# Recognizing the strand edge of a PB1 domain

An exposed β-strand poses a particular problem of recognition. Its backbone offers hydrogen bonds to almost any strand that lies alongside, so a selective partner must also suit the mixture of greasy and charged side chains around it. Here that strand belongs to a PB1 domain-containing protein from Neoptera, and the partner is a 92-residue minibinder. All structures and outcomes below are model predictions, and none has been checked by experiment.

Target sequence: MPTQLVGQDNHASDVRVKTVYSGDVMITYINHNITLEEFTQEMIAICRFTPDQVFTMKWVDEEGDPCTISTQLELDEALRLYELNRDSELTVHGK

Starting binder: SRERREKLLKKLERLLERLEERLRERGRDGYEAFARAEPVGDNIYRVEVALERRDGRPENEIEKEIPFDPDSELEADVDPNGYIALNVRPRQ

Predicted starting complex, target first:
């Protein structure tokens, strides 16, 4: 893996997201600056939700507790804590 | 058993060849596909299929625990968004 900056090595500085849905685990990479709209579209694509499907997105904090991602502020907080804790991945559940 | 794992790995090898062919058919050169299988229970395997760019950058990966026997069919594809889908049919 490269040792340098975000933007030159998209995956070395990107957030590794582990999405768990319906017994499957999908691993993808997102930008730290991703908008809630972009993140939501990614989760819809990964989990293959239909347009009429109601779903929620939750990440798992350091204590193992589910935390909702429904606003940009909540997504930003999840990403901030991921960076602060130097986590190797952000685990997300779709429902 | 060791024989089942070897048969699973051989099926995965063919699946990877087919997956790379489908990528080429869609005009998506510059990708390589990889797979691993690890036993995690009686006839149950953790299968990982990863897609990487040829420059070594990871693109996406799916991980799935599957029950496997030699009559099982494994199917994989890349959906229009570029994500791997892996399905197992235990019997025809």
């Amino acid at each position: 893996m490269p040792t340098q900056l975000v933007g030159q090595d998209n995956h070395a500085s990107d957030v590794r997201v582990k999405t768990v849905y319906s017994g499957d685990v999908m691993i993808t990479y997102i930008n730290h600056n991703i908008t809630l709209e972009e993140f939501t579209q990614e989760m819809i694509a990964i989990c293959r939700f239909t347009p009429d499907q109601v779903f929620t997105m939750k990440w798992v904090d350091e204590e193992g507790d589910p935390c909702t991602i429904s606003t940009q502020l909540e997504l930003d907080e999840a990403l901030r804590l991921y960076e602060l804790n130097r986590d190797s991945e952000l685990t997300v559940h779709g429902k | 058993s060791r024989e089942r794992r070897e048969k699973l790995l051989k099926k995965l090898e063919r699946l990877l060849e087919r997956l790379e062919e489908r990528l080429r058919e869609r005009g998506r050169d510059g990708y390589e596909a990889f797979a691993r299988a690890e036993p995690v229970g009686d006839n149950i395997y953790r299968v990982e299929v990863a897609l990487e760019r040829r420059d070594g950058r990871p693109e996406n990966e799916i991980e799935k625990e599957i029950p496997f026997d030699p009559d099982s069919e494994l199917e994989a594809d890349v959906d229009p968004n570029g994500y791997i889908a892996l399905n197992v049919r235990p019997r025809q």

In the starting model, the binder's third strand pairs with the target strand running from D24 to Y29. Further along the binder, Y83 rests against the target's T28, A45 and I46 and forms a hydrogen bond to its E42. Each mutant is made from the running best and compared with it. All changes are in the binder, and target residues are identified as such.

## The paired strand and the region around Y83

The first mutant combines N60T and E61S. N60 lies against target M26, while E61 contacts target I27 and pairs with it through the backbone. The combination is computed to be unfavorable, and the mutant cannot be placed reliably on the target. Both replacements shorten the reach of the side chains, but their effects cannot be separated.

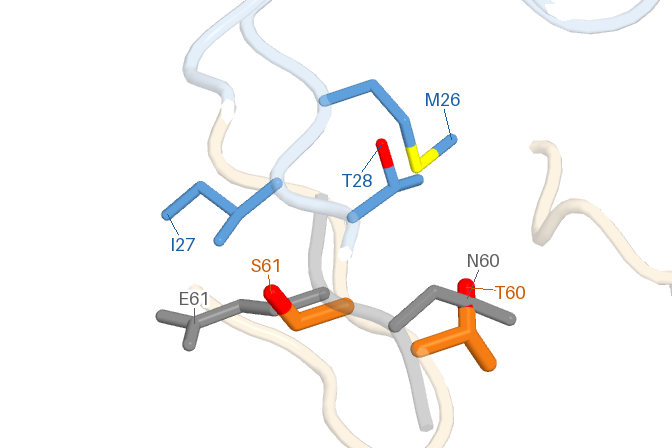
N60T and E61S overlaid on the earlier pose, with old side chains in gray, new ones in orange and target M26, I27 and T28 in blue. Throughout, dashed lines are the polar contacts of just the one model drawn; only those that persist from model to model count as bonds in the text.

G82L adds a side chain in the fifth strand, where the glycine makes no lasting contact with the target. Predicted affinity is lower, and the binding position becomes uncertain. Contacts do not explain this, though glycine may allow a backbone shape that positions the neighboring Y83.

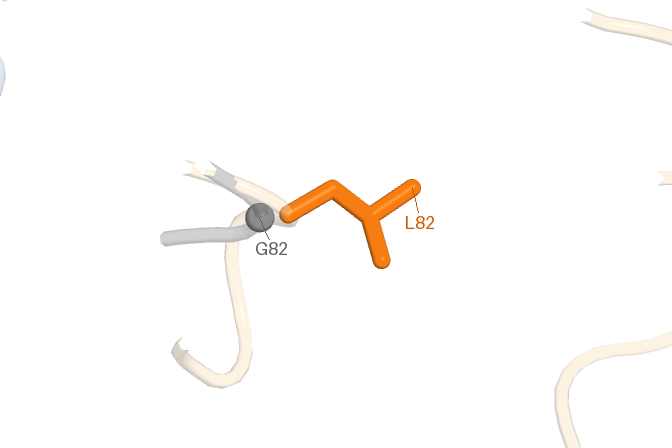
G82L overlaid on the earlier pose, with no target residue near enough to show.

E61R reverses the charge of the residue paired with target I27. The result is a large predicted loss, with no dependable model of the complex. Arginine could form the same backbone hydrogen bond, so the side chain is the likely cause, perhaps through repulsion from the nearby target R16.

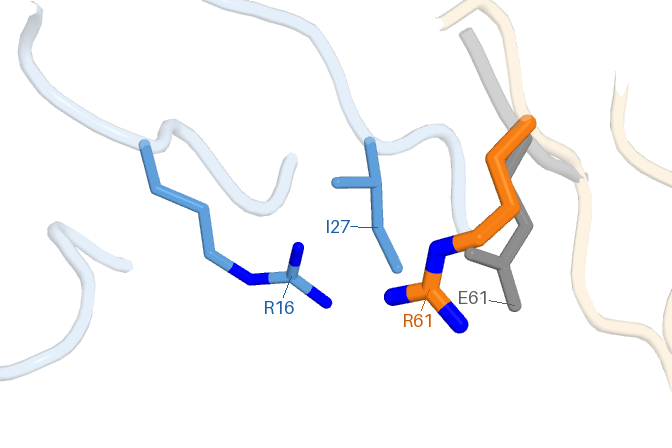
E61R overlaid on the earlier pose, near target R16 and I27.

I84V removes one methyl group from a fifth-strand residue that only grazes target M26 and R48. The mutant comes out behind in the prediction, and its placement is unsettled. Such faint contacts explain little; the isoleucine may instead help support the binder's own sheet.

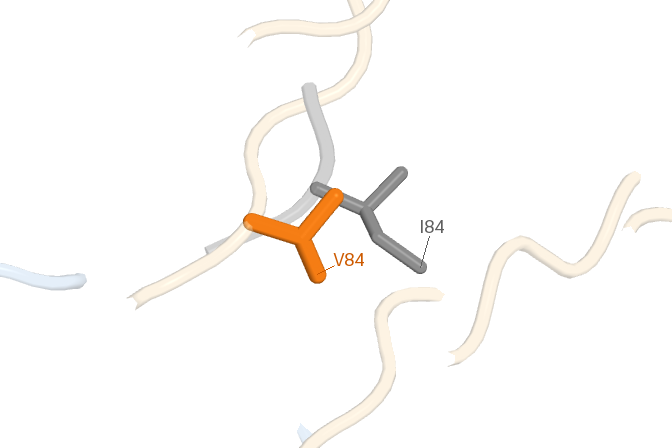
I84V, with no target residue close enough to appear.

K64Q alters a third-strand lysine that lies against target D24 and forms a salt bridge with it. The change is predicted to be deleterious and leaves no clear binding arrangement. Glutamine can donate hydrogen bonds, but it lacks the positive charge that probably matters opposite an aspartate.

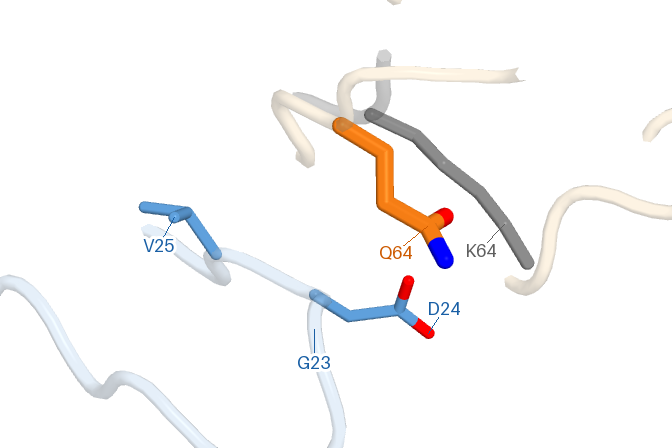
K64Q overlaid on the earlier pose, beside target G23, D24 and V25.

E61V puts a short, branched hydrocarbon in place of the glutamate alongside target I27. Predicted affinity is much lower, and the complex is poorly defined. Valine generally suits β-strands, yet that does not suffice here. Serine, arginine and valine all lack glutamate's negative charge, which may complement target R16, although no salt bridge between them is seen.

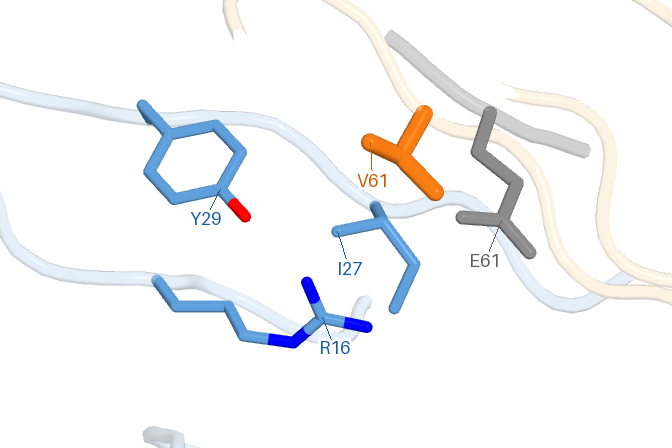
E61V among target R16, I27 and Y29.

## The strand and the loop leading into it

R57N and I62L are made together. R57, in the loop, brushes target Q8 and H11, and I62, in the strand, rests on target M26. The pair is computed to be strongly unfavorable, with no trustworthy placement. Lost reach at 57 or altered branching at 62 could be responsible, and this mutant cannot distinguish them.

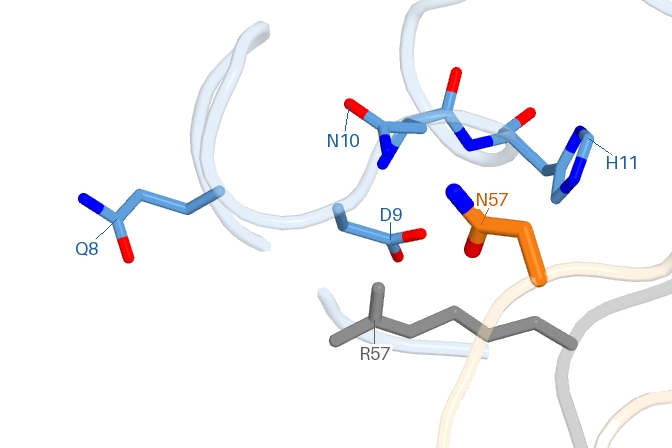
R57N overlaid on the earlier pose, near target Q8, D9, N10 and H11.

K64E replaces the lysine bridged to target D24 with an acid. It comes out behind in the prediction, again without a settled position on the target. Two carboxylates would now face each other, so this result and K64Q both suggest a need for positive charge.

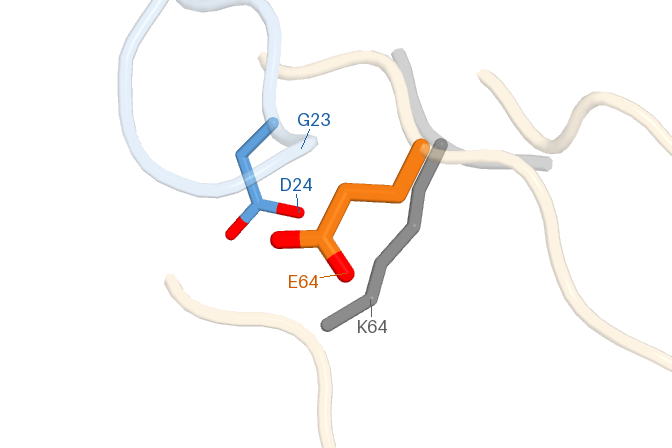
K64E overlaid on the earlier pose, next to target G23 and D24.

P58V changes the loop proline that sits against target Y29. A large predicted loss follows, and the model finds no convincing fit. Proline rings often stack well on aromatic side chains, and they also restrict the backbone. Valine, though hydrophobic, probably reproduces neither property.

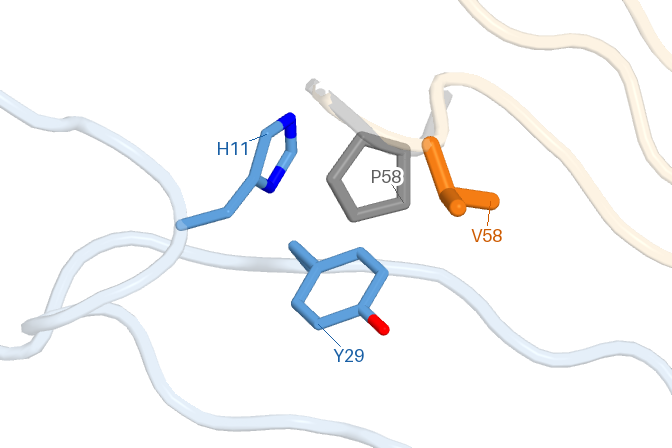
P58V overlaid on the earlier pose, with target H11 and Y29.

K64R exchanges the lysine opposite target D24 for the other strongly basic residue. The change is predicted to be beneficial, and this mutant becomes the running best. The salt bridge persists. Arginine's flat guanidinium group can offer a carboxylate a pair of hydrogen bonds, which may explain its advantage. Of the residues tried here, both cations outperform the neutral and acidic ones.

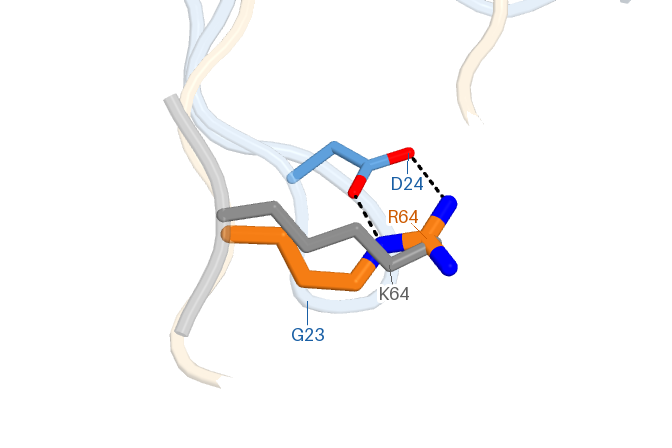
K64R beside target G23 and D24.

E63Q turns an acid into an amide at the residue whose backbone pairs with target V25. Predicted affinity is much higher, and Q63 is carried forward with R64. The backbone hydrogen bond remains, and the residue now also nestles against V25. A neutral amide is easier to strip of water than a carboxylate, which probably helps beside a nonpolar side chain.

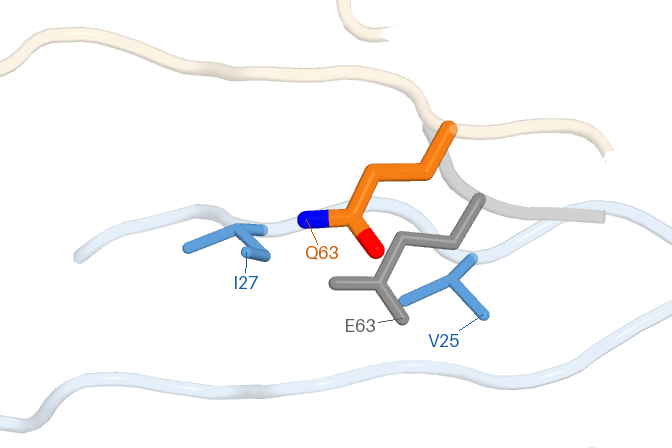
E63Q alongside target V25 and I27.

## The flanks of the paired strand

E59I is combined with D79Q. E59, at the start of the third strand, only skims target I27, T28 and Y29, whereas D79, in the fourth, forms a salt bridge with target R48. This mutant comes out far behind in the prediction. I59 touches the same residues just as lightly, and Q79 has no persistent partner. The missing salt bridge is a plausible cause, but neither change is tested alone.

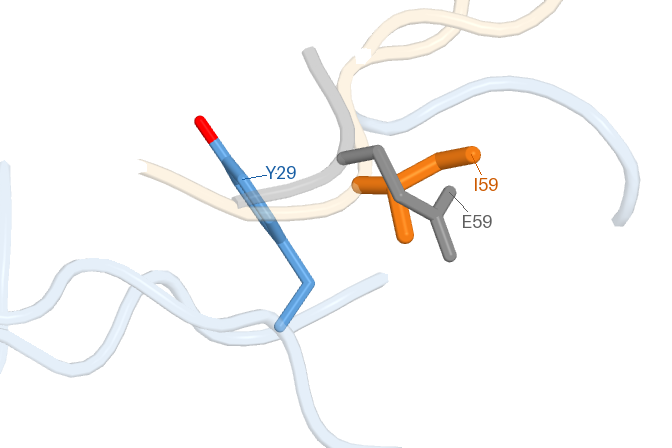
E59I near target Y29.

R57N is next made by itself, in a running best whose R57 lies against target H11. It is predicted to be strongly deleterious, and the binder no longer has a well-defined position. Asparagine is probably too short to cover the histidine. This change could account for the earlier loss with R57N and I62L, leaving the effect of I62L unknown.

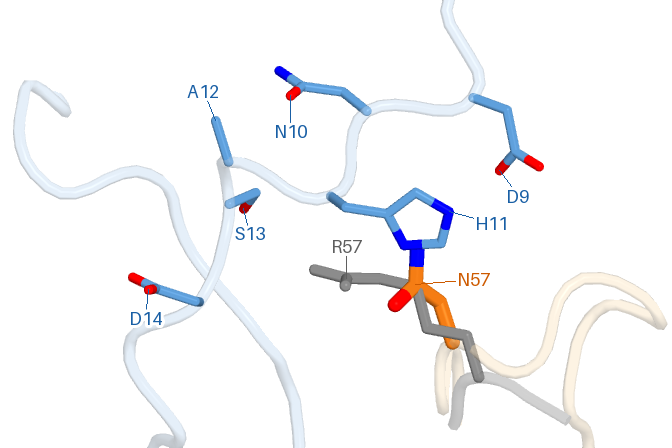
R57N overlaid on the earlier pose, along the target segment from D9 to D14.

D55N neutralizes a loop aspartate that sits close to the like charge of target D9. It is predicted to be neutral, so D55 stays. The asparagine makes only glancing contact with D9. Any repulsion may already be weak, as expected if water screens the two charges.

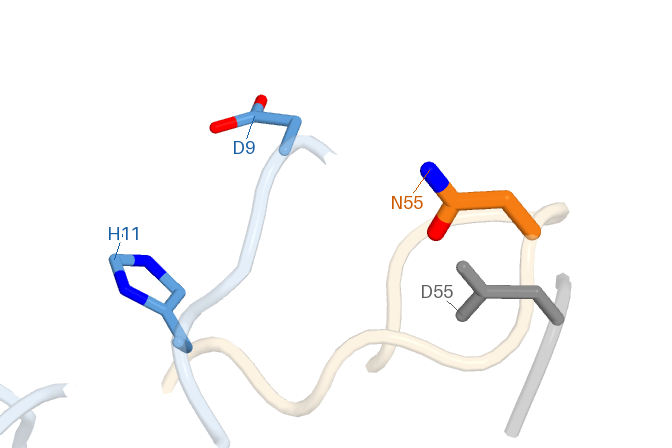
D55N near target D9 and H11.

R57V places a small hydrophobic residue where arginine meets target H11. The change is computed to be highly unfavorable and yields no reliable complex. With polar and nonpolar replacements both faring poorly, arginine's length, its charge or both appear to matter.

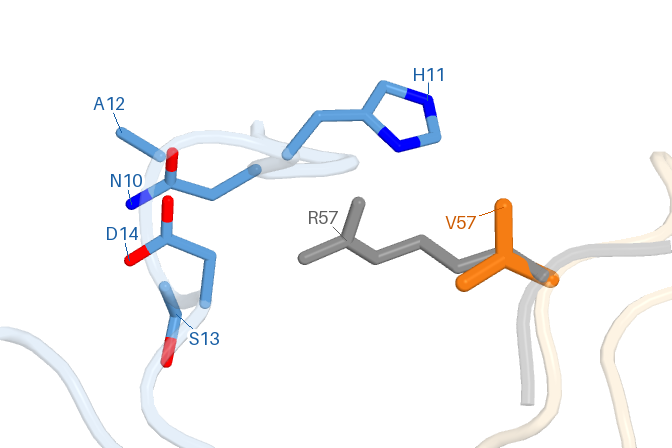
R57V overlaid on the earlier pose, along the target segment from N10 to D14.

## The paired strand and the binder's periphery

Q63M substitutes a nonpolar chain for the glutamine that pairs with and leans on target V25. The outcome is a predicted loss. Methionine nevertheless keeps both interactions and reaches target I27, while R57 gains a salt bridge to target D14. Added contacts thus need not raise predicted affinity, and here they do not explain the result. The position may be partly exposed, suiting a neutral polar group better than either a charged or a greasy one.

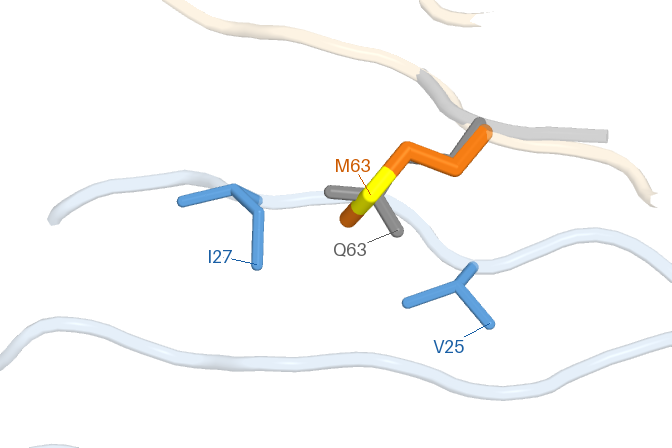
Q63M against target V25 and I27.

E59D and P80A are introduced together. E59 lightly touches target I27, T28 and Y29, and the loop residue P80 has no consistent target contact. The mutant comes out ahead in the prediction, and both changes enter the running best. D59 and A80 engage the target no more than their predecessors, but the backbone of I84 gains a hydrogen bond to target R48. Removing the proline may let this region adjust, although the gain cannot be assigned to either change.

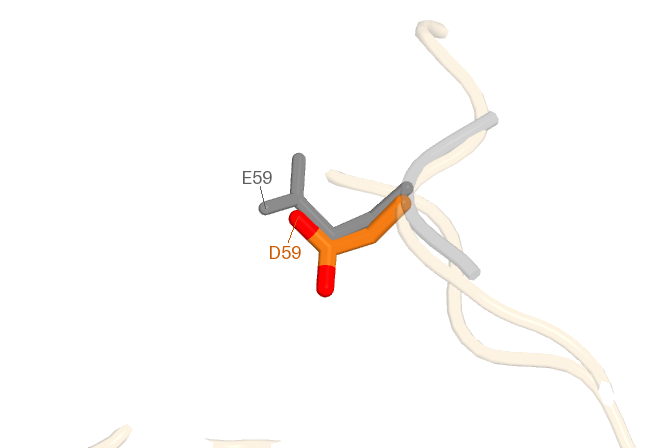
E59D, with no target residue close enough to be drawn.

S72T adds a methyl group to a fourth-strand serine with no stable contact to the target. Predicted affinity is essentially unchanged, and S72 is retained. Threonine makes no lasting contact either, as might be expected for a conservative change away from the interface.

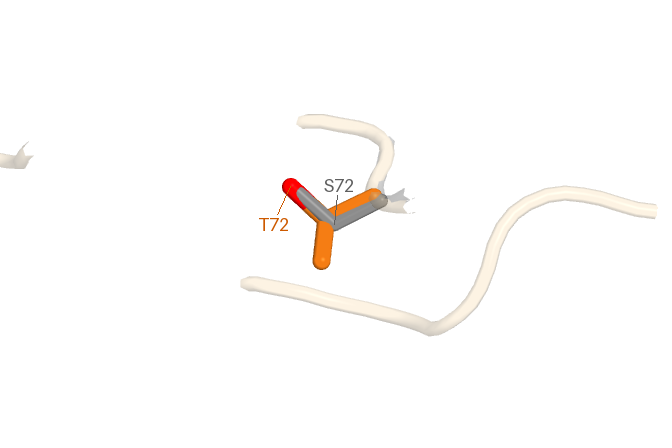
S72T, with no target residue within the range drawn.

## The assembled interface

The best design overall carries E59D, E63Q, K64R and P80A. It comes out far ahead of the starting binder in the prediction, and its interface is modelled with confidence.

Final binder: SRERREKLLKKLERLLERLEERLRERGRDGYEAFARAEPVGDNIYRVEVALERRDGRPDNEIQREIPFDPDSELEADVDANGYIALNVRPRQ

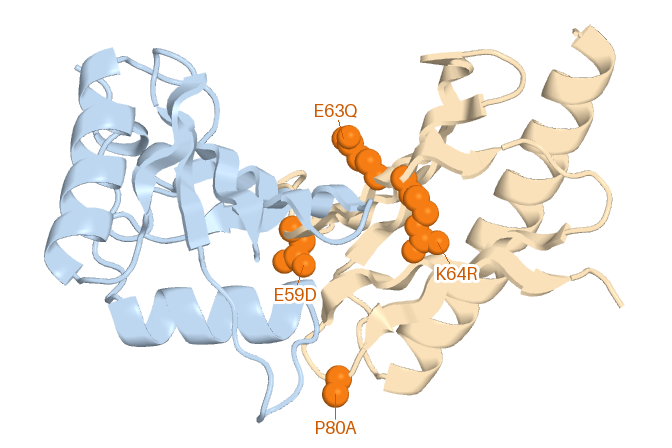
The whole final complex, with the target in pale blue, the binder in pale orange and side chains that differ from the start as orange spheres.

The predictions favor a binder that extends the target's sheet, with the backbones of residues 61 and 63 bonded to target I27 and V25. The side chains along this strand matter too. Glutamate is preferred at 61 over arginine or valine, and neutral, polar glutamine at 63 over glutamate or methionine. I62 supplies a hydrophobic surface against target M26 and also touches target D24. Position 64 calls for a cation opposite that aspartate, preferably arginine, with neutral or acidic residues best avoided.

On one flank, the models favor the long R57, which lies against and hydrogen-bonds to target H11, and the ring of P58 against target Y29. Shortening the first or swapping the second for valine brings large predicted losses. On the other flank, Y83 covers target T28, A45 and I46 and bonds to target E42, though no mutant tests it. Target R48 is held by a salt bridge from D79 and by backbone hydrogen bonds from Y83 and I84. The predictions support keeping an acid at 79, on the evidence of a double mutant only, and they disfavor leucine in place of G82 or valine in place of I84.